Mutating an antibody Fv against Streptomyces profilin

The target was profilin from Streptomyces: MRERWQKFMGQGDDFGDQYQRPGGQWSTKPGDEWQQYMDYYLMGSGAFSSGVILDFEGRTLATSYDIQVTEKEGYLLGALVDEPENLGTRSVRIGGNEYANLGHEVRTLYGSNGFNGFLAAKSRTALVACLYVEGQPRSDASNVLEKFVDFLVKKGL

The starting Fv, numbered sequentially along each chain, was: VH: EVQLVQSGAEVKKPGASVKVSCKASGYTFTNQVIHWVRQAPGQGLEWIGYIRPTSGRTTYRRKFQGRVTMTADTSTSTVYMELSSLRSEDTAVYYCARLYHPLSDDYRDYWGQGTLVTVSS VL: DVQVTQSPSSLSASVGDRVTITCRSSQSHSSPLSETVLSWYLHKPGKAPQLLIYEASNRASGVPDRFSGSGSGTDFTLTISSLQPEDFATYYCQQLYDPTLTFGQGTKVEIK

Predicted structure:
Amino acid sequence: MRERWQKFMGQGDDFGDQYQRPGGQWSTKPGDEWQQYMDYYLMGSGAFSSGVILDFEGRTLATSYDIQVTEKEGYLLGALVDEPENLGTRSVRIGGNEYANLGHEVRTLYGSNGFNGFLAAKSRTALVACLYVEGQPRSDASNVLEKFVDFLVKKGL
Amino acid sequence: EVQLVQSGAEVKKPGASVKVSCKASGYTFTNQVIHWVRQAPGQGLEWIGYIRPTSGRTTYRRKFQGRVTMTADTSTSTVYMELSSLRSEDTAVYYCARLYHPLSDDYRDYWGQGTLVTVSS
Amino acid sequence: DVQVTQSPSSLSASVGDRVTITCRSSQSHSSPLSETVLSWYLHKPGKAPQLLIYEASNRASGVPDRFSGSGSGTDFTLTISSLQPEDFATYYCQQLYDPTLTFGQGTKVEIK
């Protein structure tokens, strides 16, 4: 019935085949579990304007579709999340936007560009990067990102 | 002072379509999803699906797949639900709602006033 | 099919009575959020549903102390400790099933 590889690559989902799970009826795109988690839990929270989930090579697993994060941007961001040293002199590019004033708490890298900012953290298998704008408090954004990454870790992801 | 205001009651014949609007006011229109829920006479609440307004992405209950289309116009802070190939059992009050979300800091629901759609031959 | 079954489907009670409504999920899937995201709603004819309890046990803003929720896993309970005239309504439980939602069939609380 299902393509396991397609679930992780997030493609081909315009009008996916209907699935009837045991015990329920609902319509979904087949094989795009990453994109469903992004759309409902991460983006549906209202805490962020844009988001992307990447593998550790910087390739896109899910996207909010209003941002294009290159593989190079994603790889470099992931490396900085892992080794957050010399942040005071560094900036990072995400979706063509430059962010400075970098900081790091435990597993979360953050930065800003005026009233806009980003947060990025890794689960066991993915890098989650989110952008917020004026009107979206960083404290709310941070809380949502931490809960979302915890959710992924609990699922083995 | 968040409000969701829906379009007025509709009477339709079987086989027609209906499009219900839901306009948000009193808050900044955001990425939060908008759900649609209906209640037929003598029946309980039934979830139809949701839309994320800024992307237009949707999830529908399987029962409605192929007959329901949800859209959004962010410039007017309005979402729409269109139900086609209407049957008499589609007679119901239709609600739009911004429901409690487990990762959101807003622990409140916001519901539209409801739109009665009557399908009669 | 994931079902959420309420009991009883209706009941008659007097002002001041303690009322208990139960909600049981039939689901056996492994979603970690489905057990903690159960809500209780109050619904009166001609009005929109009103959230009473979120995440099984937390009262929504403005909801009186007489409403309480409990339970975990597949079994959940809404309790009204002392029924008031405005509490005669239909009550629904609602569960999030990653990422879809299901309402129970409802429990109508009527005046005796």
């Amino acid at each position: 019935m299902r393509e396991r590889w397609q679930k992780f690559m997030g493609q081909g989902d315009d009008f996916g085949d209907q699935y009837q799970r045991p015990g329920g009826q609902w319509s979904t795109k087949p094989g795009d579990e990453w994109q469903q988690y992004m759309d409902y839990y991460l983006m549906g929270s209202g805490a962020f304007s844009s988001g992307v989930i990447l593998d550790f090579e910087g390739r896109t697993l899910a996207t909010s579709y209003d941002i294009q994060v290159t593989e190079k941007e994603g790889y470099l961001l992931g490396a900085l999340v892992d080794e957050p040293e010399n942040l005071g002199t560094r900036s990072v590019r995400i979706g063509g936007n430059e962010y400075a004033n970098l900081g790091h708490e435990v597993r979360t890298l953050y930065g800003s560009n005026g009233f806009n900012g980003f947060l990025a953290a890794k689960s066991r298998t993915a890098l989650v990067a989110c952008l917020y704008v004026e009107g979206q408090p960083r404290s709310d954004a941070s809380n949502v990102l931490e809960k979302f990454v915890d959710f992924l870790v609990k699922k083995g992801l | 002072e968040v409000q969701l205001v829906q379009s007025g009651a509709e009477v339709k014949k079987p086989g027609a379509s209906v499009k219900v609007s839901c306009k948000a006011s009193g808050y900044t229109f955001t990425n939060q999803v908008i759900h649609w829920v209906r209640q037929a006479p003598g029946q309980g609440l039934e979830w139809i699906g949701y839309i994320r307004p800024t992307s237009g992405r949707t999830t529908y209950r399987r029962k409605f797949q192929g007959r329901v289309t949800m859209t959004a116009d962010t410039s007017t802070s309005t979402v729409y639900m269109e139900l086609s190939s209407l049957r008499s059992e589609d007679t119901a009050v239709y609600y739009c709602a911004r429901l409690y979300h487990p990762l959101s800091d807003d622990y409140r629901d916001y519901w539209g006033q409801g739109t009665l759609v009557t399908v009669s031959s | 099919d994931v079902q959420v079954t309420q009991s009883p489907s209706s009941l008659s009670a007097s002002v001041g009575d303690r009322v208990t409504i139960t909600c049981r999920s039939s689901q056996s899937h492994s979603s970690p959020l489905s057990e903690t995201v159960l809500s209780w709603y109050l619904h009166k004819p001609g009005k929109a549903p009103q959230l009473l309890i979120y995440e099984a046990s937390n009262r929504a803003s403005g909801v009186p102390d007489r409403f309480s929720g409990s339970g975990s896993g597949t079994d959940f309970t809404l309790t009204i400790s002392s029924l008031q005239p405005e509490d005669f309504a239909t009550y629904y439980c609602q569960q999030l099933y990653d990422p879809t939602l299901t309402f129970g069939q409802g429990t109508k609380v009527e005046i005796k």

All structures and binding effects here were computed, and none was measured in an experiment.

Round 1 introduced heavy H35Y in CDR-H1 and heavy Y50I in CDR-H2. Both original rings rested against target Y40. Binding-wise, the variant was predicted to be severely impaired. It could not be placed reliably on the target, perhaps because the fit around Y40 had been disturbed. The starting design remained the template.

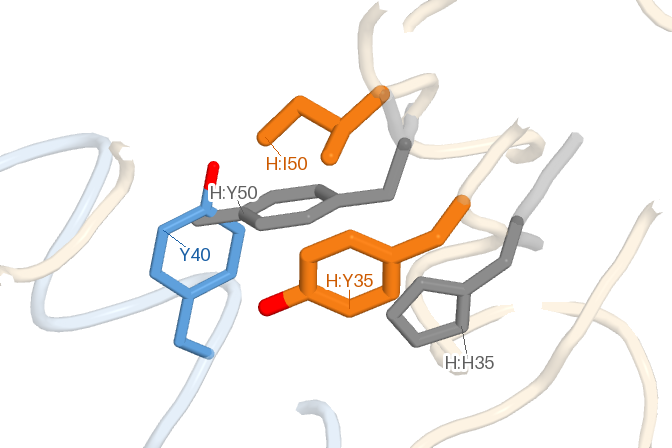
Heavy H35Y and Y50I beside target Y40, with old side chains in gray, new ones in orange and the target in blue. These views use one predicted model apiece and draw its polar contacts as dashes; a bond that most other predictions lack is treated as absent in the text.

Round 2 paired heavy R52H in CDR-H2 with light T100Y in CDR-L3. The arginine touched target M43, while the threonine had no consistent partner. The change seemed to hurt predicted binding badly. No dependable complex emerged, so contacts could not explain the loss.

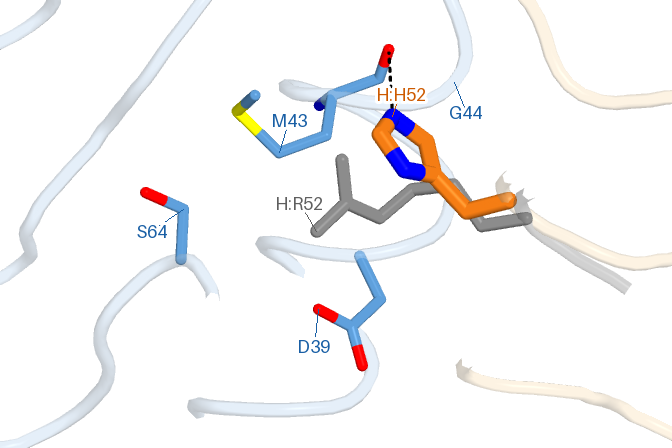
Heavy R52H with target D39, M43, G44 and S64.

Round 3 combined heavy V33Q in CDR-H1 with heavy L103S in CDR-H3. The valine met target Y40, and the leucine lay among target Y41, V144, K147 and F148. Once these were introduced, the Fv became a far weaker binder in the model. Its position was uncertain, but polar side chains plausibly made poor substitutes against these largely nonpolar helical surfaces.

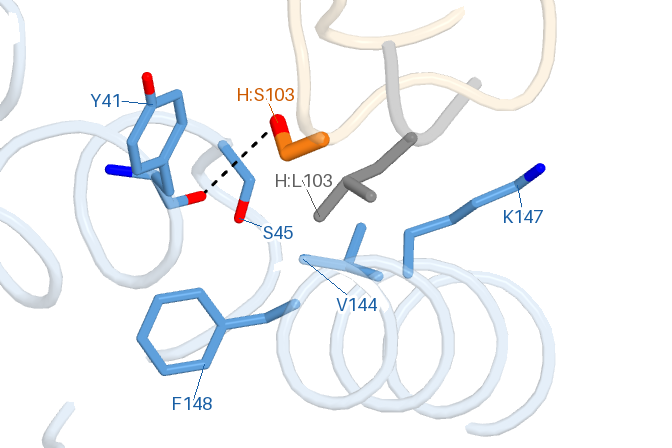
Heavy L103S with target Y41, V144, K147 and F148.

Round 4 tried heavy P102Y in CDR-H3 and light L96N in CDR-L3. Both original residues contacted target Y41, and the leucine also reached Y40. With these in the sequence, affinity was expected to be much lower. No binding geometry could be trusted. Crowding by the tyrosine or loss of the leucine's hydrophobic surface could have been responsible.

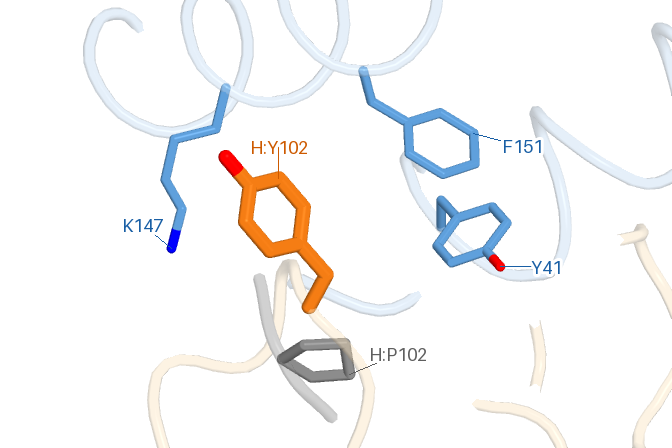
Heavy P102Y with target Y41, K147 and F151.

Round 5 made heavy Q32Y in CDR-H1 and heavy H101N in CDR-H3. The glutamine hydrogen-bonded to the backbone of target S45. The histidine bonded to the backbone of target Y40 and lay against Y40, Y41, G44 and S45. I'd call the pair a predicted winner for binding. In a shifted pose, heavy Y32 rested on target G46, and heavy N101 hydrogen-bonded to the backbones of target Y40, Y41 and G44. A compact amide that both donates and accepts hydrogen bonds probably suited this helix end, though its share of the gain was not isolated. Both mutations entered the template.

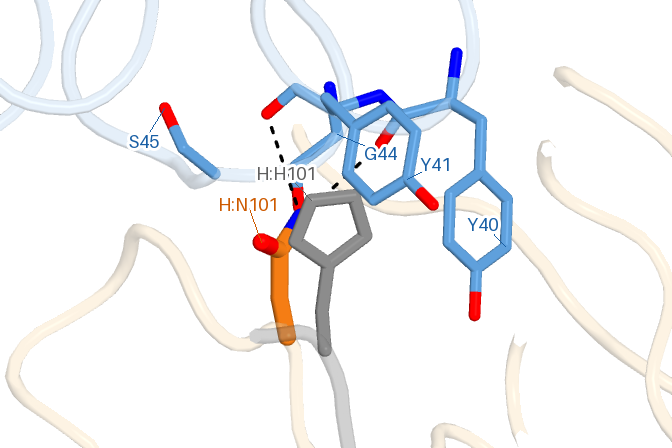
Heavy H101N with target Y40, Y41, G44 and S45.

Round 6 tested heavy R57K in CDR-H2 with heavy S104Y in CDR-H3. The arginine formed a salt bridge with target D39 and touched Q35, and the serine sat against target S45. Modeling suggested that the binder lost much of its affinity. The complex was unresolved. Lysine kept the charge, so I suspected its shorter reach or the new tyrosine's bulk.

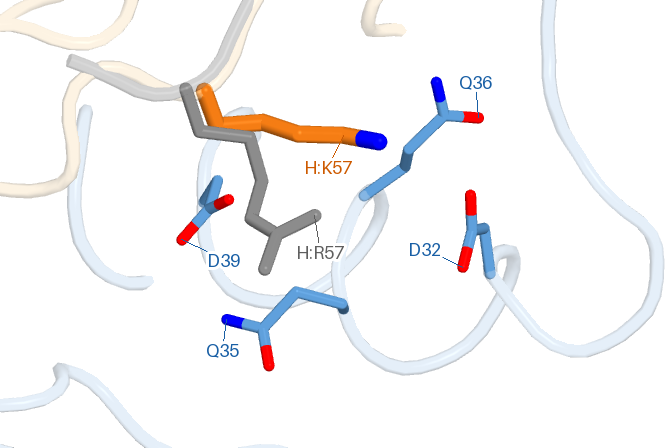
Heavy R57K, overlaid on the template's pose, with target D32, Q35, Q36 and D39.

Round 7 put light L96E and D98L into CDR-L3. The leucine contacted target Y40 and Y41, while the aspartate touched target Y37 and formed a salt bridge with K155. For binding, this variant was computed to be heavily impaired. The pose moved, with light E96 hydrogen-bonding to target Y40 and Y41 and light L98 lying against target Y37, Y40 and Y41. The new bonds probably could not repay the cost of burying a charge and giving up the salt bridge.

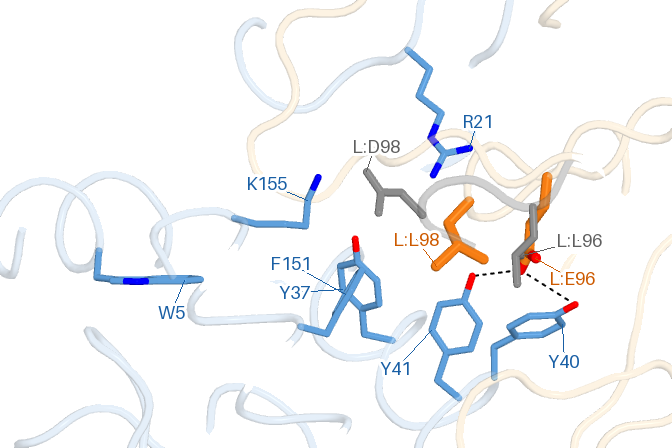
Light L96E and D98L with target Y37, Y40, Y41 and K155.

Round 8 combined heavy N101S with light S31I in CDR-L1. The asparagine held the target backbone at Y40, Y41 and G44, whereas the serine made no lasting contact. The change appeared to do great harm to modeled binding. No reliable placement was found. Serine may have been too short to reproduce the amide's bonds, although the isoleucine could also have contributed.

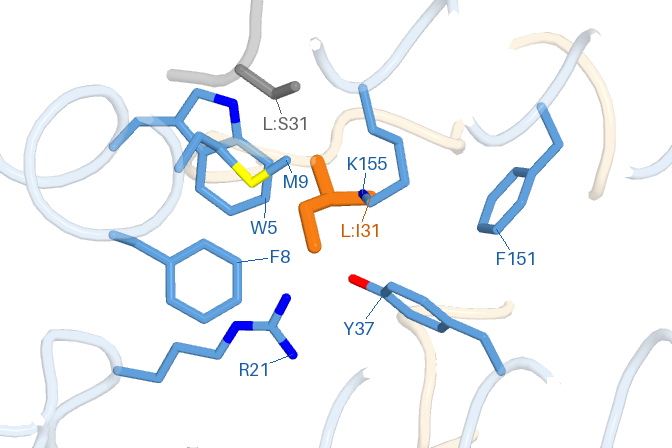
Light S31I, overlaid on the template's pose, with target residues including W5, Y37, F151 and K155.

Round 9 introduced heavy V33F and R57H, replacing the valine on target Y40 and the arginine on target Q35 and D39. With both introduced, the Fv became a weaker predicted binder. It repositioned, with heavy F33 on target D39 and M43 and heavy H57 on target Y65. That position's salt bridge was gone, and heavy Y50 also left target Y40. Either loss might explain the decline.

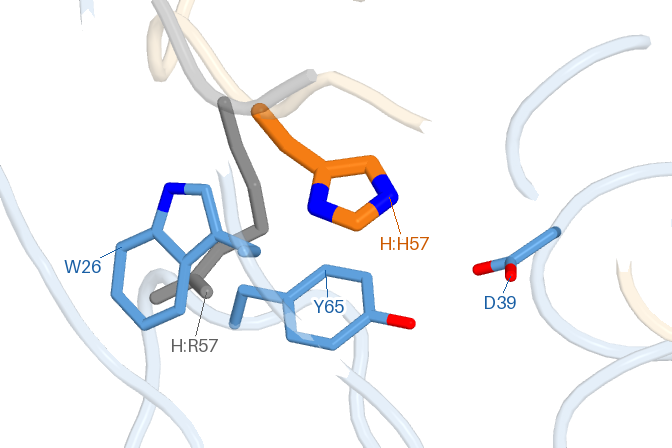
Heavy R57H with target W26, D39 and Y65, the template overlaid on the variant's pose.

Round 10 made heavy T54G alone, at a CDR-H2 position that grazed target Y65. Once it was in the sequence, expected affinity was about the same. The pose shifted and the glycine found no regular partner, suggesting that the threonine had contributed little. The template kept threonine.

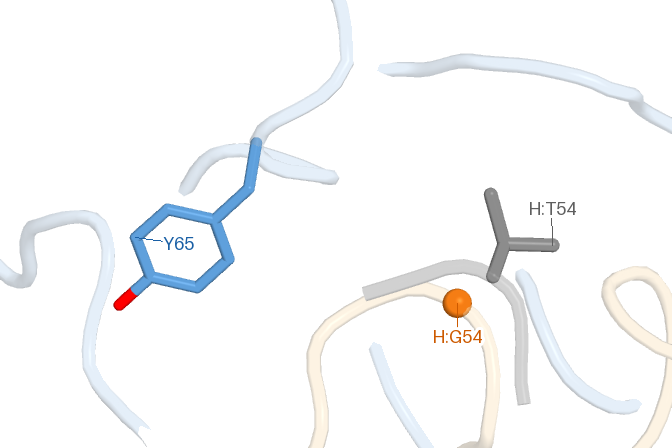
Heavy T54G with target Y65.

Round 11 tried light S28G in CDR-L1, where the serine had no persistent target contact. I'd call it roughly neutral for predicted binding. Despite a change in pose, the glycine was also unengaged, which probably explained the indifference. It was not carried forward.

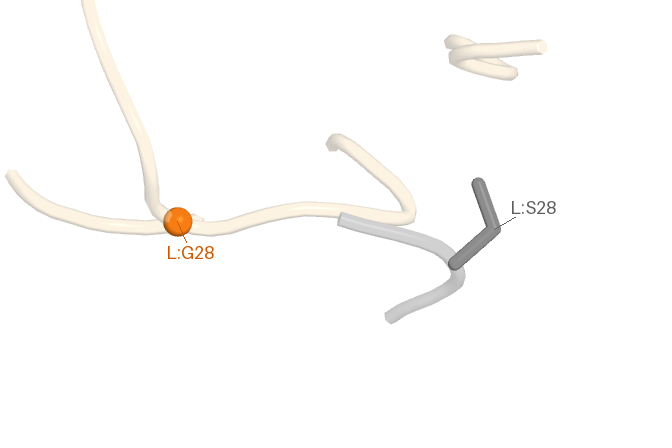
Light S28G, the template overlaid on the variant's pose, with no target residue near enough to draw.

Round 12 paired heavy R57W with light T102Y in CDR-L3. The arginine engaged target D39 and Q35, and the threonine held no steady contact. Modeling indicated a steep loss of affinity. No credible complex was obtained. Tryptophan could not form the salt bridge, and the setbacks with lysine and histidine also pointed to a preference for arginine, though each involved a second mutation.

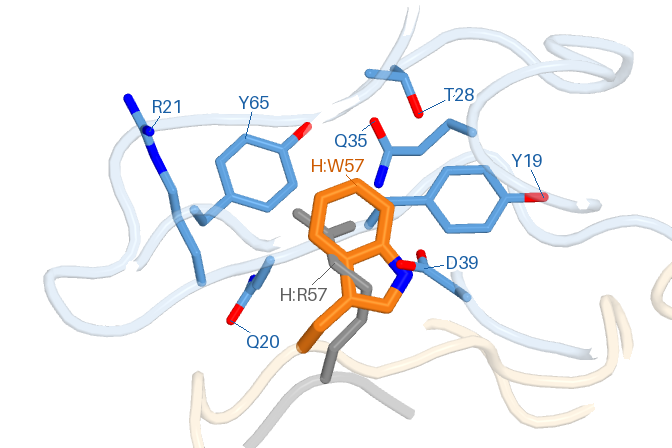
Heavy R57W with target residues including Y19, Q35, D39 and Y65.

Round 13 tested heavy Y107K in CDR-H3, where the tyrosine only brushed target K147. Binding-wise, the variant was predicted to be improved. The lysine made no stable contact itself, but the pose adjusted and light L33 settled against target F151. The benefit may have been indirect, as the lysine's contacts did not explain it. Heavy Y107K joined the template.

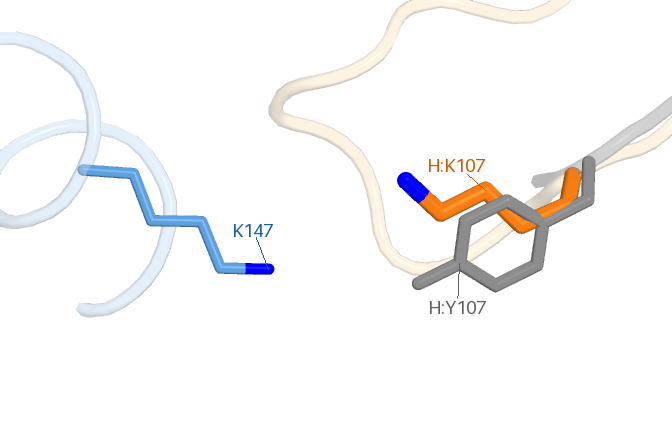
Heavy Y107K with target K147.

Round 14 made heavy S104G, removing a side chain that now only skimmed target S45 and V144. The change seemed to do little to computed binding. Glycine kept the same faint contacts, while heavy D105 lost its salt bridge to target K147, hinting that this bridge was worth little. The template was unchanged.

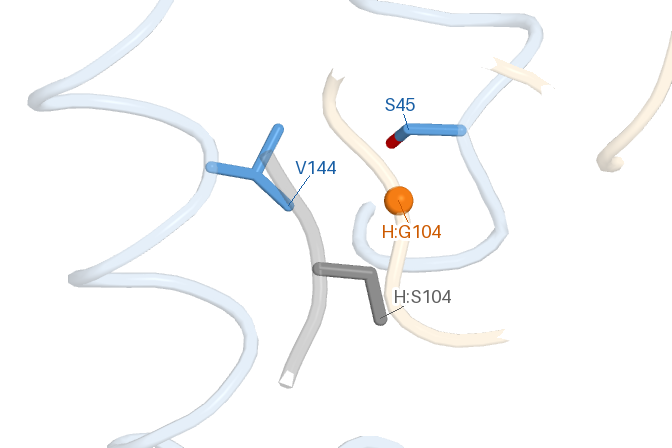
Heavy S104G with target S45 and V144.

Round 15 combined heavy T58Y in CDR-H2 with heavy D105S in CDR-H3. The threonine scarcely reached target S27. The aspartate paired with target K147 but also sat near the like-charged D140. Once these were introduced, the Fv became a tighter binder in the model. Heavy Y58 lay against target Q18 and shared a backbone hydrogen bond with it, while heavy S105 just brushed target D140. The altered pose also brought heavy W47, R57 and T59 onto target F15, Y19 and D17, respectively. Engaging this strand, relieving the repulsion, or both could have helped. The pair went into the template.

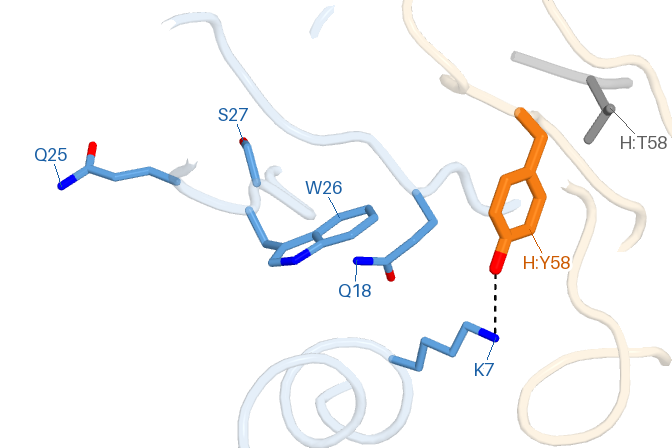
Heavy T58Y with target residues including Q18, W26 and S27.

Round 16 tried heavy T54W and L103Y. The threonine lightly touched target S64 and Y65, and the leucine nestled among target Y41, V144, K147 and F148. With both in the sequence, predicted affinity was far lower. The binding geometry was indeterminate. The leucine's site may have been too tight for tyrosine, or the tryptophan may have crowded its own neighbors.

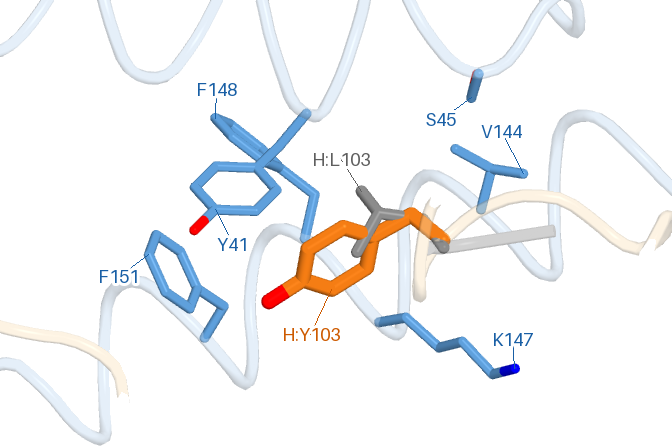
Heavy L103Y with target Y41, V144, K147, F148 and F151.

Round 17 tested heavy N31T in CDR-H1 with heavy R52V. The asparagine shared a backbone hydrogen bond with target G46. The arginine formed a salt bridge with target D39, touched M43 and bonded to the backbone of S64. I'd call the pair about neutral for modeled binding. Heavy T31 kept the G46 bond, which needed only the main chain, and heavy V52 touched target D39 alone. As the pose moved, several strand contacts lapsed, but heavy R57 gained a bond to the backbone of target T63, perhaps in compensation. Neither mutation was kept.

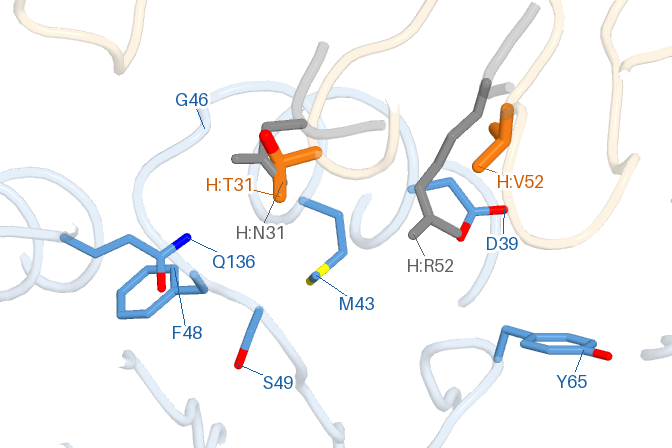
Heavy N31T and R52V with target residues including D39, M43 and G46.

The best design carried heavy Q32Y, T58Y, H101N, D105S and Y107K, and was predicted to bind far better than the starting Fv.

Its sequence was: VH: EVQLVQSGAEVKKPGASVKVSCKASGYTFTNYVIHWVRQAPGQGLEWIGYIRPTSGRYTYRRKFQGRVTMTADTSTSTVYMELSSLRSEDTAVYYCARLYNPLSSDKRDYWGQGTLVTVSS VL: DVQVTQSPSSLSASVGDRVTITCRSSQSHSSPLSETVLSWYLHKPGKAPQLLIYEASNRASGVPDRFSGSGSGTDFTLTISSLQPEDFATYYCQQLYDPTLTFGQGTKVEIK

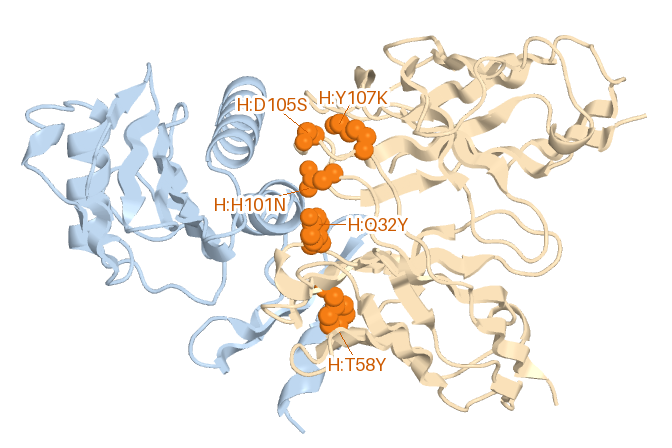
The final complex, with the target in pale blue, the binder in pale orange and side chains that differ from the start as orange spheres.

Overall, the predictions favored a close, mostly nonpolar fit around target Y40 and Y41, supplied by heavy V33, H35, Y50 and P102 and light L96 and P99. They favored a medium-sized aliphatic residue at heavy 103, between target Y41 and F148, and a small amide at heavy 101 to bond with the target backbone, accompanied by tyrosine at heavy 32. Around this core they preferred complementary charges, with heavy R57 facing target D17 and D39 and light D98 facing target K155. They also favored lysine at heavy 107, and tyrosine at heavy 58 along the target's F15 to Y19 strand together with an uncharged heavy 105. Heavy 54 and 104 and light 28 tolerated glycine, and heavy 31 and 52 tolerated a joint change to threonine and valine. The changes to avoid, all inferred from paired mutations, were polar or charged replacements in the hydrophobic core, larger rings at its closely fitted positions, and loss of heavy R57 or light D98.